# Side-chain preferences of a minibinder against Thioclava FliJ

The target was the flagellar protein FliJ from Thioclava, or possibly one domain of it. The site comprised two helical stretches and their connecting loop, faced by a 63-residue minibinder of three helices. All structures and binding outcomes described here were computed, and none was measured.

Target sequence: MTRNRIAALEVIGRLRRRELEEQAGELSKLNAQVARLESERDTLTARARAELHVTSPETAPYAAGFREAVRETVSWLDQEIGTLNERRVPLEDRMRELFREAKTYDTLLDRARAERAAELAKREQAQVEERTLQRWLRDRDAVRS

Starting binder sequence: MSEEDLKTLRQIKKNFLEIQEVHERVLREKGLSDEEVEKKMKQFNEKFSQKDSEEFLSIFKEQ

The two are predicted to dock like this:
């Protein structure tokens, strides 16, 4: 009975930890993607600002075209960054839940294992006492004569 | 057109090539199909570089 419960808790705990590891991987990918998009946006923005200081009447229309293209692309970057950040919150909440669940199963497993160990220790002590009694009875019988 | 102007135009052309690559990547990141990306990139390039691209090509062909 206790051994079956330990086995069940071990299986459930492993499943929760595997799910936690999977979600951690997804969060890591999401964070890396956001960081890459933010870096690209910052690079494009910095380049567009630099072009404001190096223009002439001959080149100004081309620089304006580039700045407008940057604005369009940054708009798409910010939209995607926003979408990814919206996915981050429920993923982090799910991971906190999974972590708490894994910790709960670890505690239950520790308790089940302690109960098993105590039960086995009781059985061993009873066996020792029985063997000691049997030995004592045999020794007493042998001395009777 | 001055040598400084030509240098500036070459840098702007390089910047347009880079922004084209970034824009396409962002469209793919949003999950658009290859066909949708091609359509939107054509629109993007026509909107922001069509009037500039012929003059850019002329400058770079003379190199």
């Amino acid at each position: 009975m206790t051994r079956n419960r330990i086995a069940a808790l071990e299986v459930i705990g492993r499943l929760r930890r595997r799910e936690l590891e999977e979600q951690a991987g997804e969060l890591s990918k999401l964070n890396a993607q956001v960081a890459r998009l933010e870096s690209e946006r910052d690079t494009l923005t910095a380049r567009a600002r630099a072009e404001l200081h190096v223009t002439s009447p001959e080149t100004a229309p081309y620089a304006a075209g580039f700045r407008e293209a940057v604005r369009e692309t940054v708009s798409w970057l910010d939209q995607e960054i926003g979408t990814l950040n919206e996915r981050r919150v429920p993923l982090e909440d799910r991971m906190r839940e999974l972590f708490r669940e894994a910790k709960t199963y670890d505690t239950l497993l520790d308790r089940a294992r302690a109960e098993r160990a105590a039960e086995l220790a009781k059985r061993e002590q009873a066996q020792v006492e029985e063997r000691t009694l049997q030995r004592w009875l045999r020794d007493r019988d042998a001395v009777r004569s | 057109m001055s040598e400084e102007d030509l240098k500036t135009l070459r840098q702007i052309k390089k910047n347009f090539l880079e922004i084209q690559e970034v824009h396409e990547r962002v469209l793919r990141e949003k999950g658009l199909s290859d066909e949708e990306v091609e359509k939107k990139m054509k629109q993007f390039n026509e909107k922001f570089s069509q009037k500039d691209s012929e003059e850019f090509l002329s400058i770079f062909k003379e190199q």

Each trial made one or more replacements in the working design, meaning the best binder up to that point, and was judged against it.

## The first binder helix

Trial 1 made the replacement L9->A in the binder's first helix, where leucine had rested against target residues T59 and Y62. The variant was predicted to perform worse than the working design. It could not be placed reliably on the target, so its contacts were unknown, but alanine was plausibly too short to cover the surface that leucine had buried.

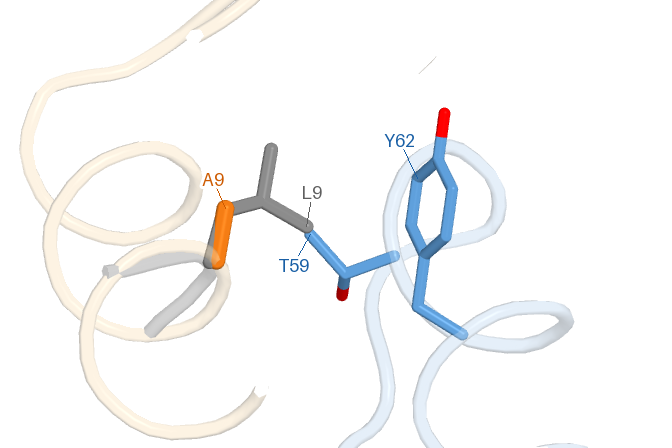
The L9->A replacement, with the old side chain in gray, the new one in orange and target residues T59 and Y62 in blue. Throughout, dashed lines are the polar contacts of just the one model drawn; some don't hold up in repeat predictions, and the text doesn't count them.

Trial 2 introduced R25->D farther along this helix, where arginine had formed a salt bridge with target E40 while lying near the positive target R36. Per the model, the replacement probably lowered affinity. Aspartate found no stable partner, and binder I19, V26 and K30 lost contact with target L44, L77 and W76, respectively. Pairing with target E40 apparently mattered more than relieving repulsion from R36.

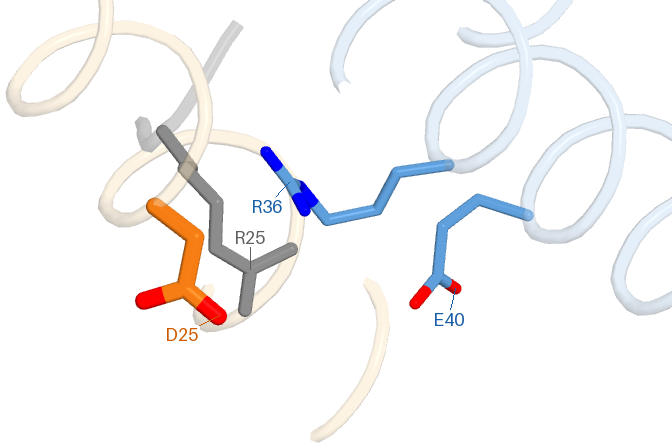
R25->D beside target residues R36 and E40.

## The binder loop and the helix alongside it

Trial 3 placed K51->F in the loop between the binder's second and third helices, where lysine had made no lasting contact with the target. Predicted binding was far higher, and the variant became the working design. The ring lay against target Y62, G65 and F66. Binder F16, K47 and Q50 gained contacts, while binder F44, D52 and E55 each lost one. Because glycine has no side chain, target G65 probably left room for a ring to bury itself beside two aromatic neighbours.

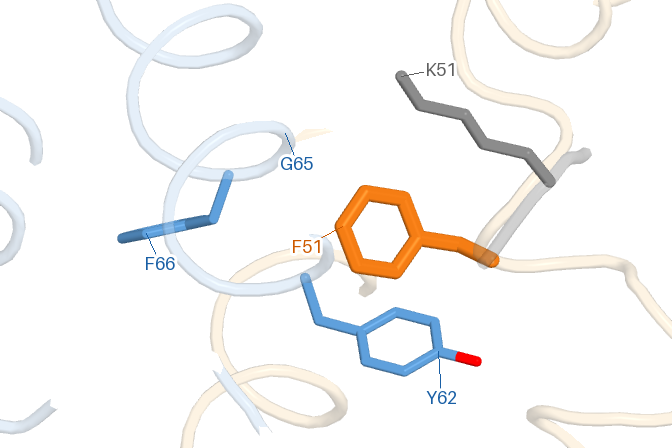
K51->F with target Y62, G65 and F66, the old binder superimposed on the new pose.

Trial 4 combined R25->Q, E29->R and F48->L. In the first helix, R25 and E29 had formed salt bridges with target E40 and R36, respectively, while F48 in the loop had covered target E68, A69 and E72. This variant performed far worse than the working design in the prediction. Binder Q25 only grazed target E40, R29 paired with target E40 and E80, and L48 had no persistent contact. The new salt bridges evidently did not offset the losses, although this trial alone could not apportion the blame.

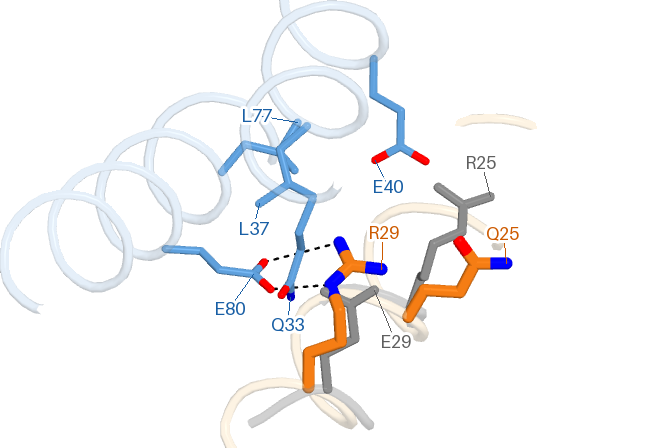
E29->R and R25->Q with target Q33, L37, E40, L77 and E80, the old binder overlaid on the new pose.

Trial 5 tested F48->L alone, removing the ring that had lain across target E68, A69 and E72. The model indicated that this probably lowered affinity. Leucine reached only target A69, with which binder F16 lost contact. A smaller, branched side chain seemed unable to span the same surface. The milder decline than in trial 4 suggested that one or both of the other replacements had added to that loss.

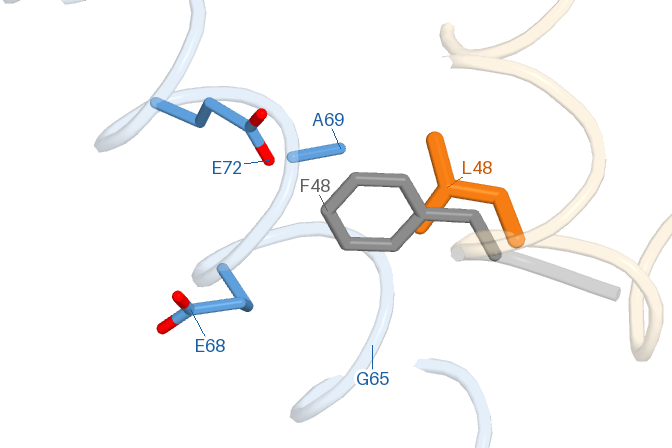
F48->L near target G65, E68, A69 and E72.

Trial 6 made H23->F in the first helix, where histidine had touched target T73 and W76 and hydrogen-bonded to the threonine. Computed binding was steady, and histidine was retained. Phenylalanine met the same two residues without the hydrogen bond, while binder V22 gained contacts with target L44 and T73. Ring packing may have mattered more here than the polar bond, or the added contacts may have compensated.

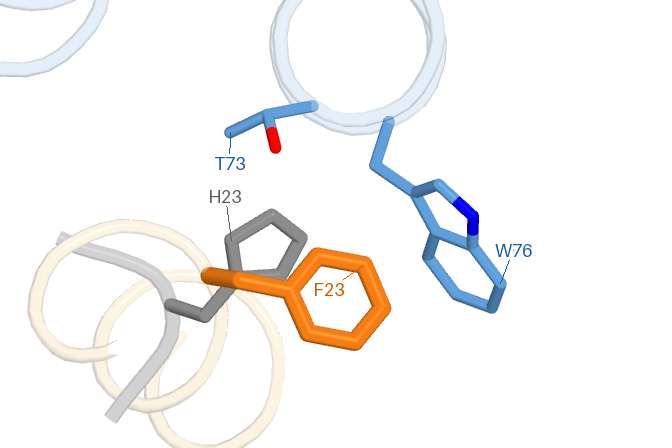
H23->F against target T73 and W76.

Trial 7 introduced F48->K, exchanging the loop's ring over target E68, A69 and E72 for a positive side chain. Against the target, the variant was predicted to perform far worse than the working design. Despite the two nearby glutamates, lysine formed no stable contact, and binder K47 no longer rested on target E72. This patch probably offered a packing surface, made of alanine and the glutamates' carbon chains, that opposite charge alone could not engage.

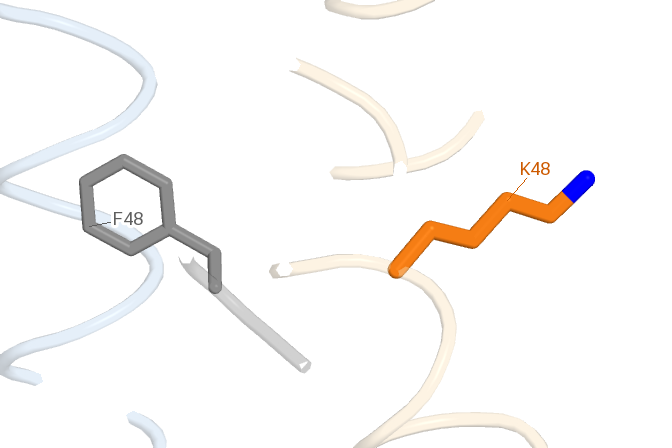
F48->K, with the old binder superimposed on the new pose.

## Polar contacts along the target helices

Trial 8 made N15->D in the first helix, where asparagine had hydrogen-bonded to target E51 and leaned on target F66. Per the model, affinity was probably unaltered, and the replacement was not kept. Aspartate still touched target F66 and formed a salt bridge with target R47, but also brought its negative charge close to target E51. Attraction and repulsion may have roughly cancelled.

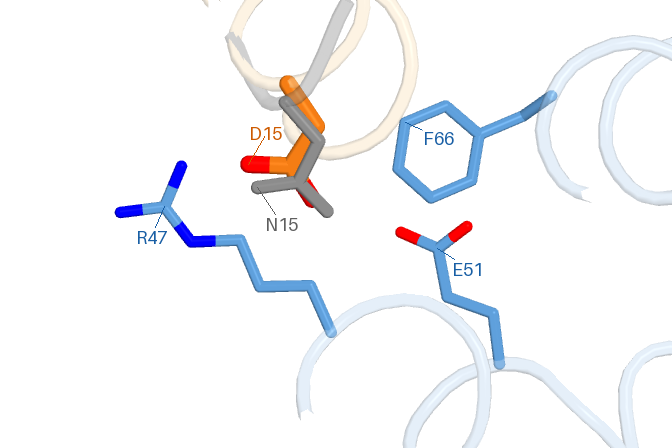
N15->D among target R47, E51 and F66.

Trial 9 shortened an acidic side chain one turn along, through E18->D. Glutamate had formed a salt bridge with target R47. Predicted binding held level, so the working design was unchanged. Aspartate preserved the bridge, and binder I12 gained contact with target F66. The long, flexible arginine could presumably reach either acid.

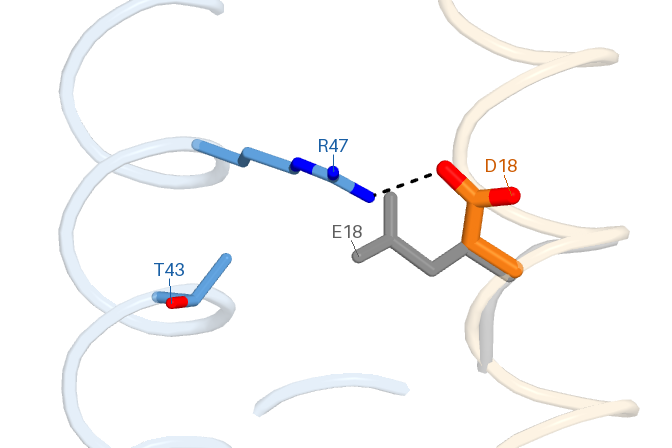
E18->D beside target T43 and R47.

Trial 10 introduced F48->Y, adding a hydroxyl to the ring that had covered target E68, A69 and E72. The modelled variant performed on par with the working design and was not adopted. Tyrosine kept all three contacts and hydrogen-bonded to target E72, while binder Q50 lost its packing against target Y62. Alongside the leucine and lysine results, this pointed to the aromatic ring as the useful feature.

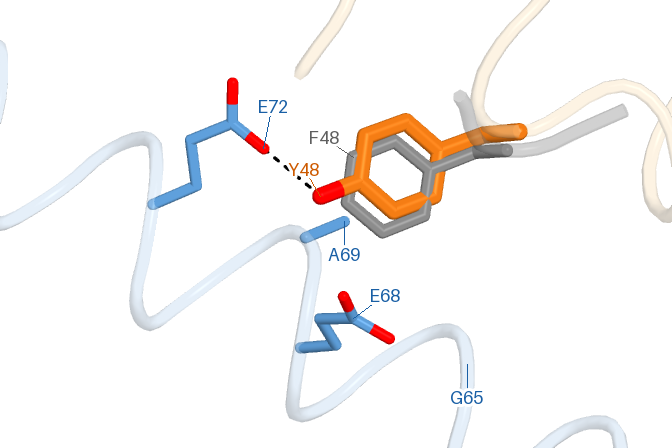
F48->Y over target G65, E68, A69 and E72.

## The ends and centre of the interface

Trial 11 combined D5->G and Q11->N in the first helix with F44->V in the second. Binder D5 had hydrogen-bonded to target S56 and rested on target T59. Binder Q11 had only brushed target E51, as binder F44 had brushed target A69, E72 and T73. According to the model, the set probably did not alter affinity, and it was left behind. Glycine and asparagine made only glancing contacts and valine none that lasted, while binder Q50 gained a hydrogen bond to the backbone of target P61. The original side chains appeared dispensable, although opposing effects could have been hidden.

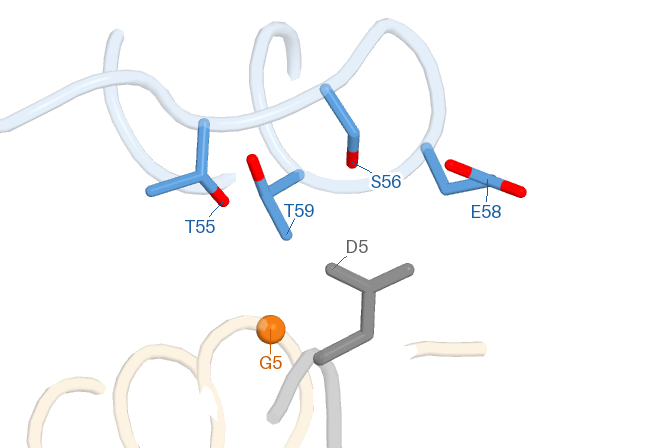
D5->G beside target T55, S56, E58 and T59.

Trial 12 brought together K30->D, Q50->D and E55->Q. Late in the first helix, K30 had formed a salt bridge with target E80. Binder Q50 in the loop had lain against target Y62, which E55 in the binder's third helix had scarcely reached. Computed binding remained steady, and none of the three was retained. Binder D30 faced the like charge of target E80, and D50 and Q55 only skimmed target Y62. The lost bridge may have been worth little, as is common near solvent, or been offset by new packing between binder V26 and target E80.

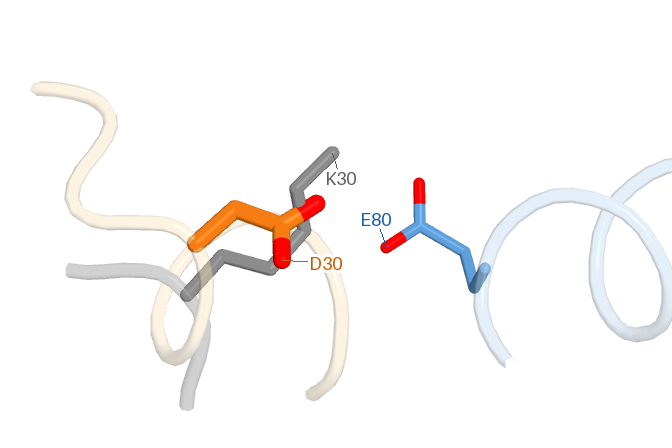
K30->D opposite target E80.

Trial 13 combined Q11->R, I19->L and F44->I. Binder Q11 had lightly touched target E51, and binder F44 had grazed target A69, E72 and T73. Midway along the first helix, I19 had sat among target L44, F66, A69, V70 and T73. The variant was predicted to perform better than the working design, and all three replacements were carried forward.

Binder R11 formed a salt bridge with target E51, leucine kept the same neighbours as isoleucine, and binder I44 had no stable contact. Binder N15 and V22 also gained packing against target R47 and L44, respectively. The new charge pair or a better fit of leucine in the hydrophobic centre could have explained the gain, but no replacement was tested alone.

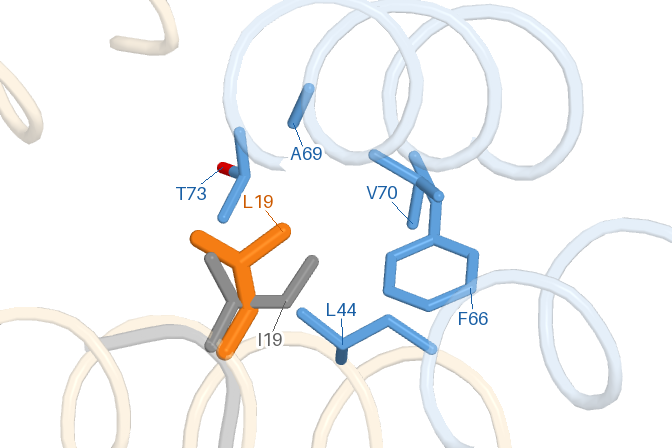
I19->L among target L44, F66, A69, V70 and T73.

## The surfaces around target Y62 and R36

Trial 14 made Q50->I in the binder loop, where glutamine had contacted target Y62. Per the model, this probably left affinity unchanged, and glutamine stayed. Isoleucine touched both P61 and Y62 of the target, and binder F48 regained contact with target E72. The contacts did not explain why the extra packing brought no benefit.

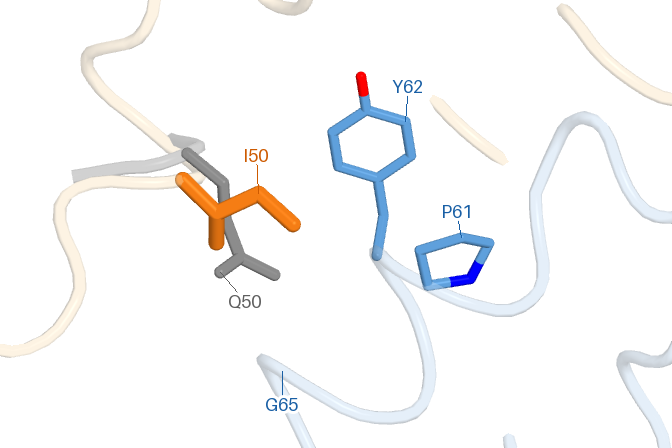
Q50->I near target P61, Y62 and G65.

Trial 15 introduced E29->L, replacing the first-helix glutamate that had paired with target R36. Predicted binding was about the same, and the working design stood. Leucine settled against target Q33 and binder V26 reached target L77, whereas binder F16 and L19 lost contact with target A69 and T73, respectively. The salt bridge seemed either minor or replaceable by packing.

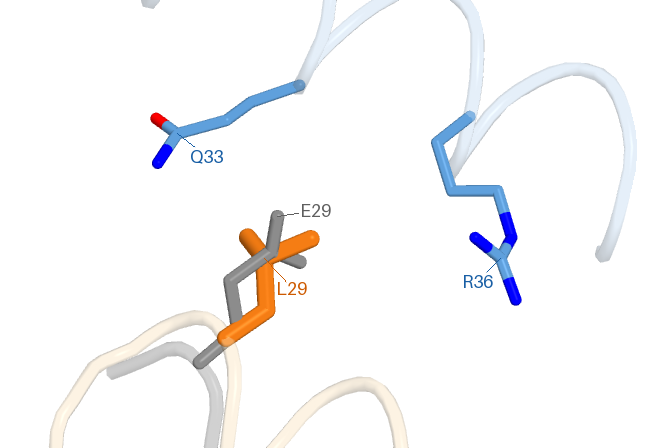
E29->L beside target Q33 and R36.

Trial 16 placed F56->Y in the third helix, where phenylalanine had leaned on target Y62. In the prediction, the variant performed on par with the working design, which kept its phenylalanine. Tyrosine made the same contact and nothing else changed at the interface, suggesting that the hydroxyl was accommodated but unused.

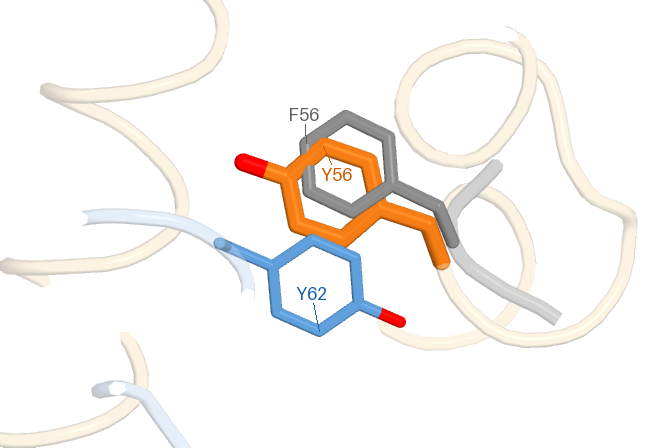
F56->Y against target Y62.

Trial 17 combined E29->T, F48->V and F51->N. Binder E29 had paired with target R36, while in the loop F48 had covered target E68 and A69, and F51 had met target Y62, G65 and F66. Modelled binding was lower, and the set was discarded. Threonine touched target Q33 and formed a backbone hydrogen bond with it, but neither new loop residue held a contact. Given the earlier single replacements, loss of the two rings was the likeliest cause, although the effects were not separated here.

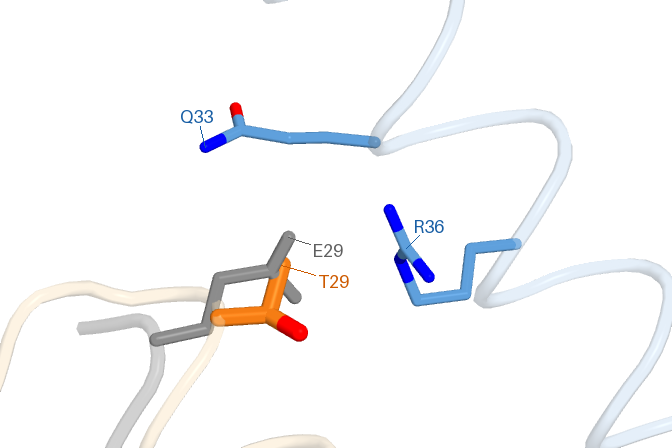
E29->T near target Q33 and R36.

## The interface as a whole

The best design was that of trial 13, which carried Q11->R, I19->L, F44->I and K51->F. It was predicted to bind far better than the starting design, with a confidently modelled interface.

Final binder sequence: MSEEDLKTLRRIKKNFLELQEVHERVLREKGLSDEEVEKKMKQINEKFSQFDSEEFLSIFKEQ

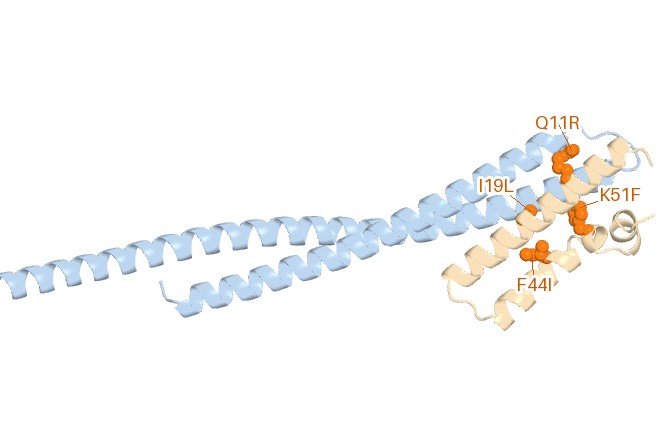
The final complex, with the target in pale blue, the binder in pale orange and side chains that differ from the start as orange spheres.

The predictions favored aromatic rings at two binder loop positions: phenylalanine at 51, against target Y62, G65 and F66, and phenylalanine or tyrosine at 48, over target E68 and A69. Along the first helix, they favored leucine over alanine at 9 and arginine over aspartate at 25, opposite target E40. Arginine at 11, facing target E51, and leucine at 19, in the hydrophobic centre, were favored as part of a set with isoleucine at 44.

Binder positions 15, 18, 23, 29, 50 and 56 each tolerated a single replacement without predicted gain, so an added contact was not in itself an improvement. The changes to avoid, on these predictions, were removing either loop ring, trimming position 9 to alanine and making position 25 acidic.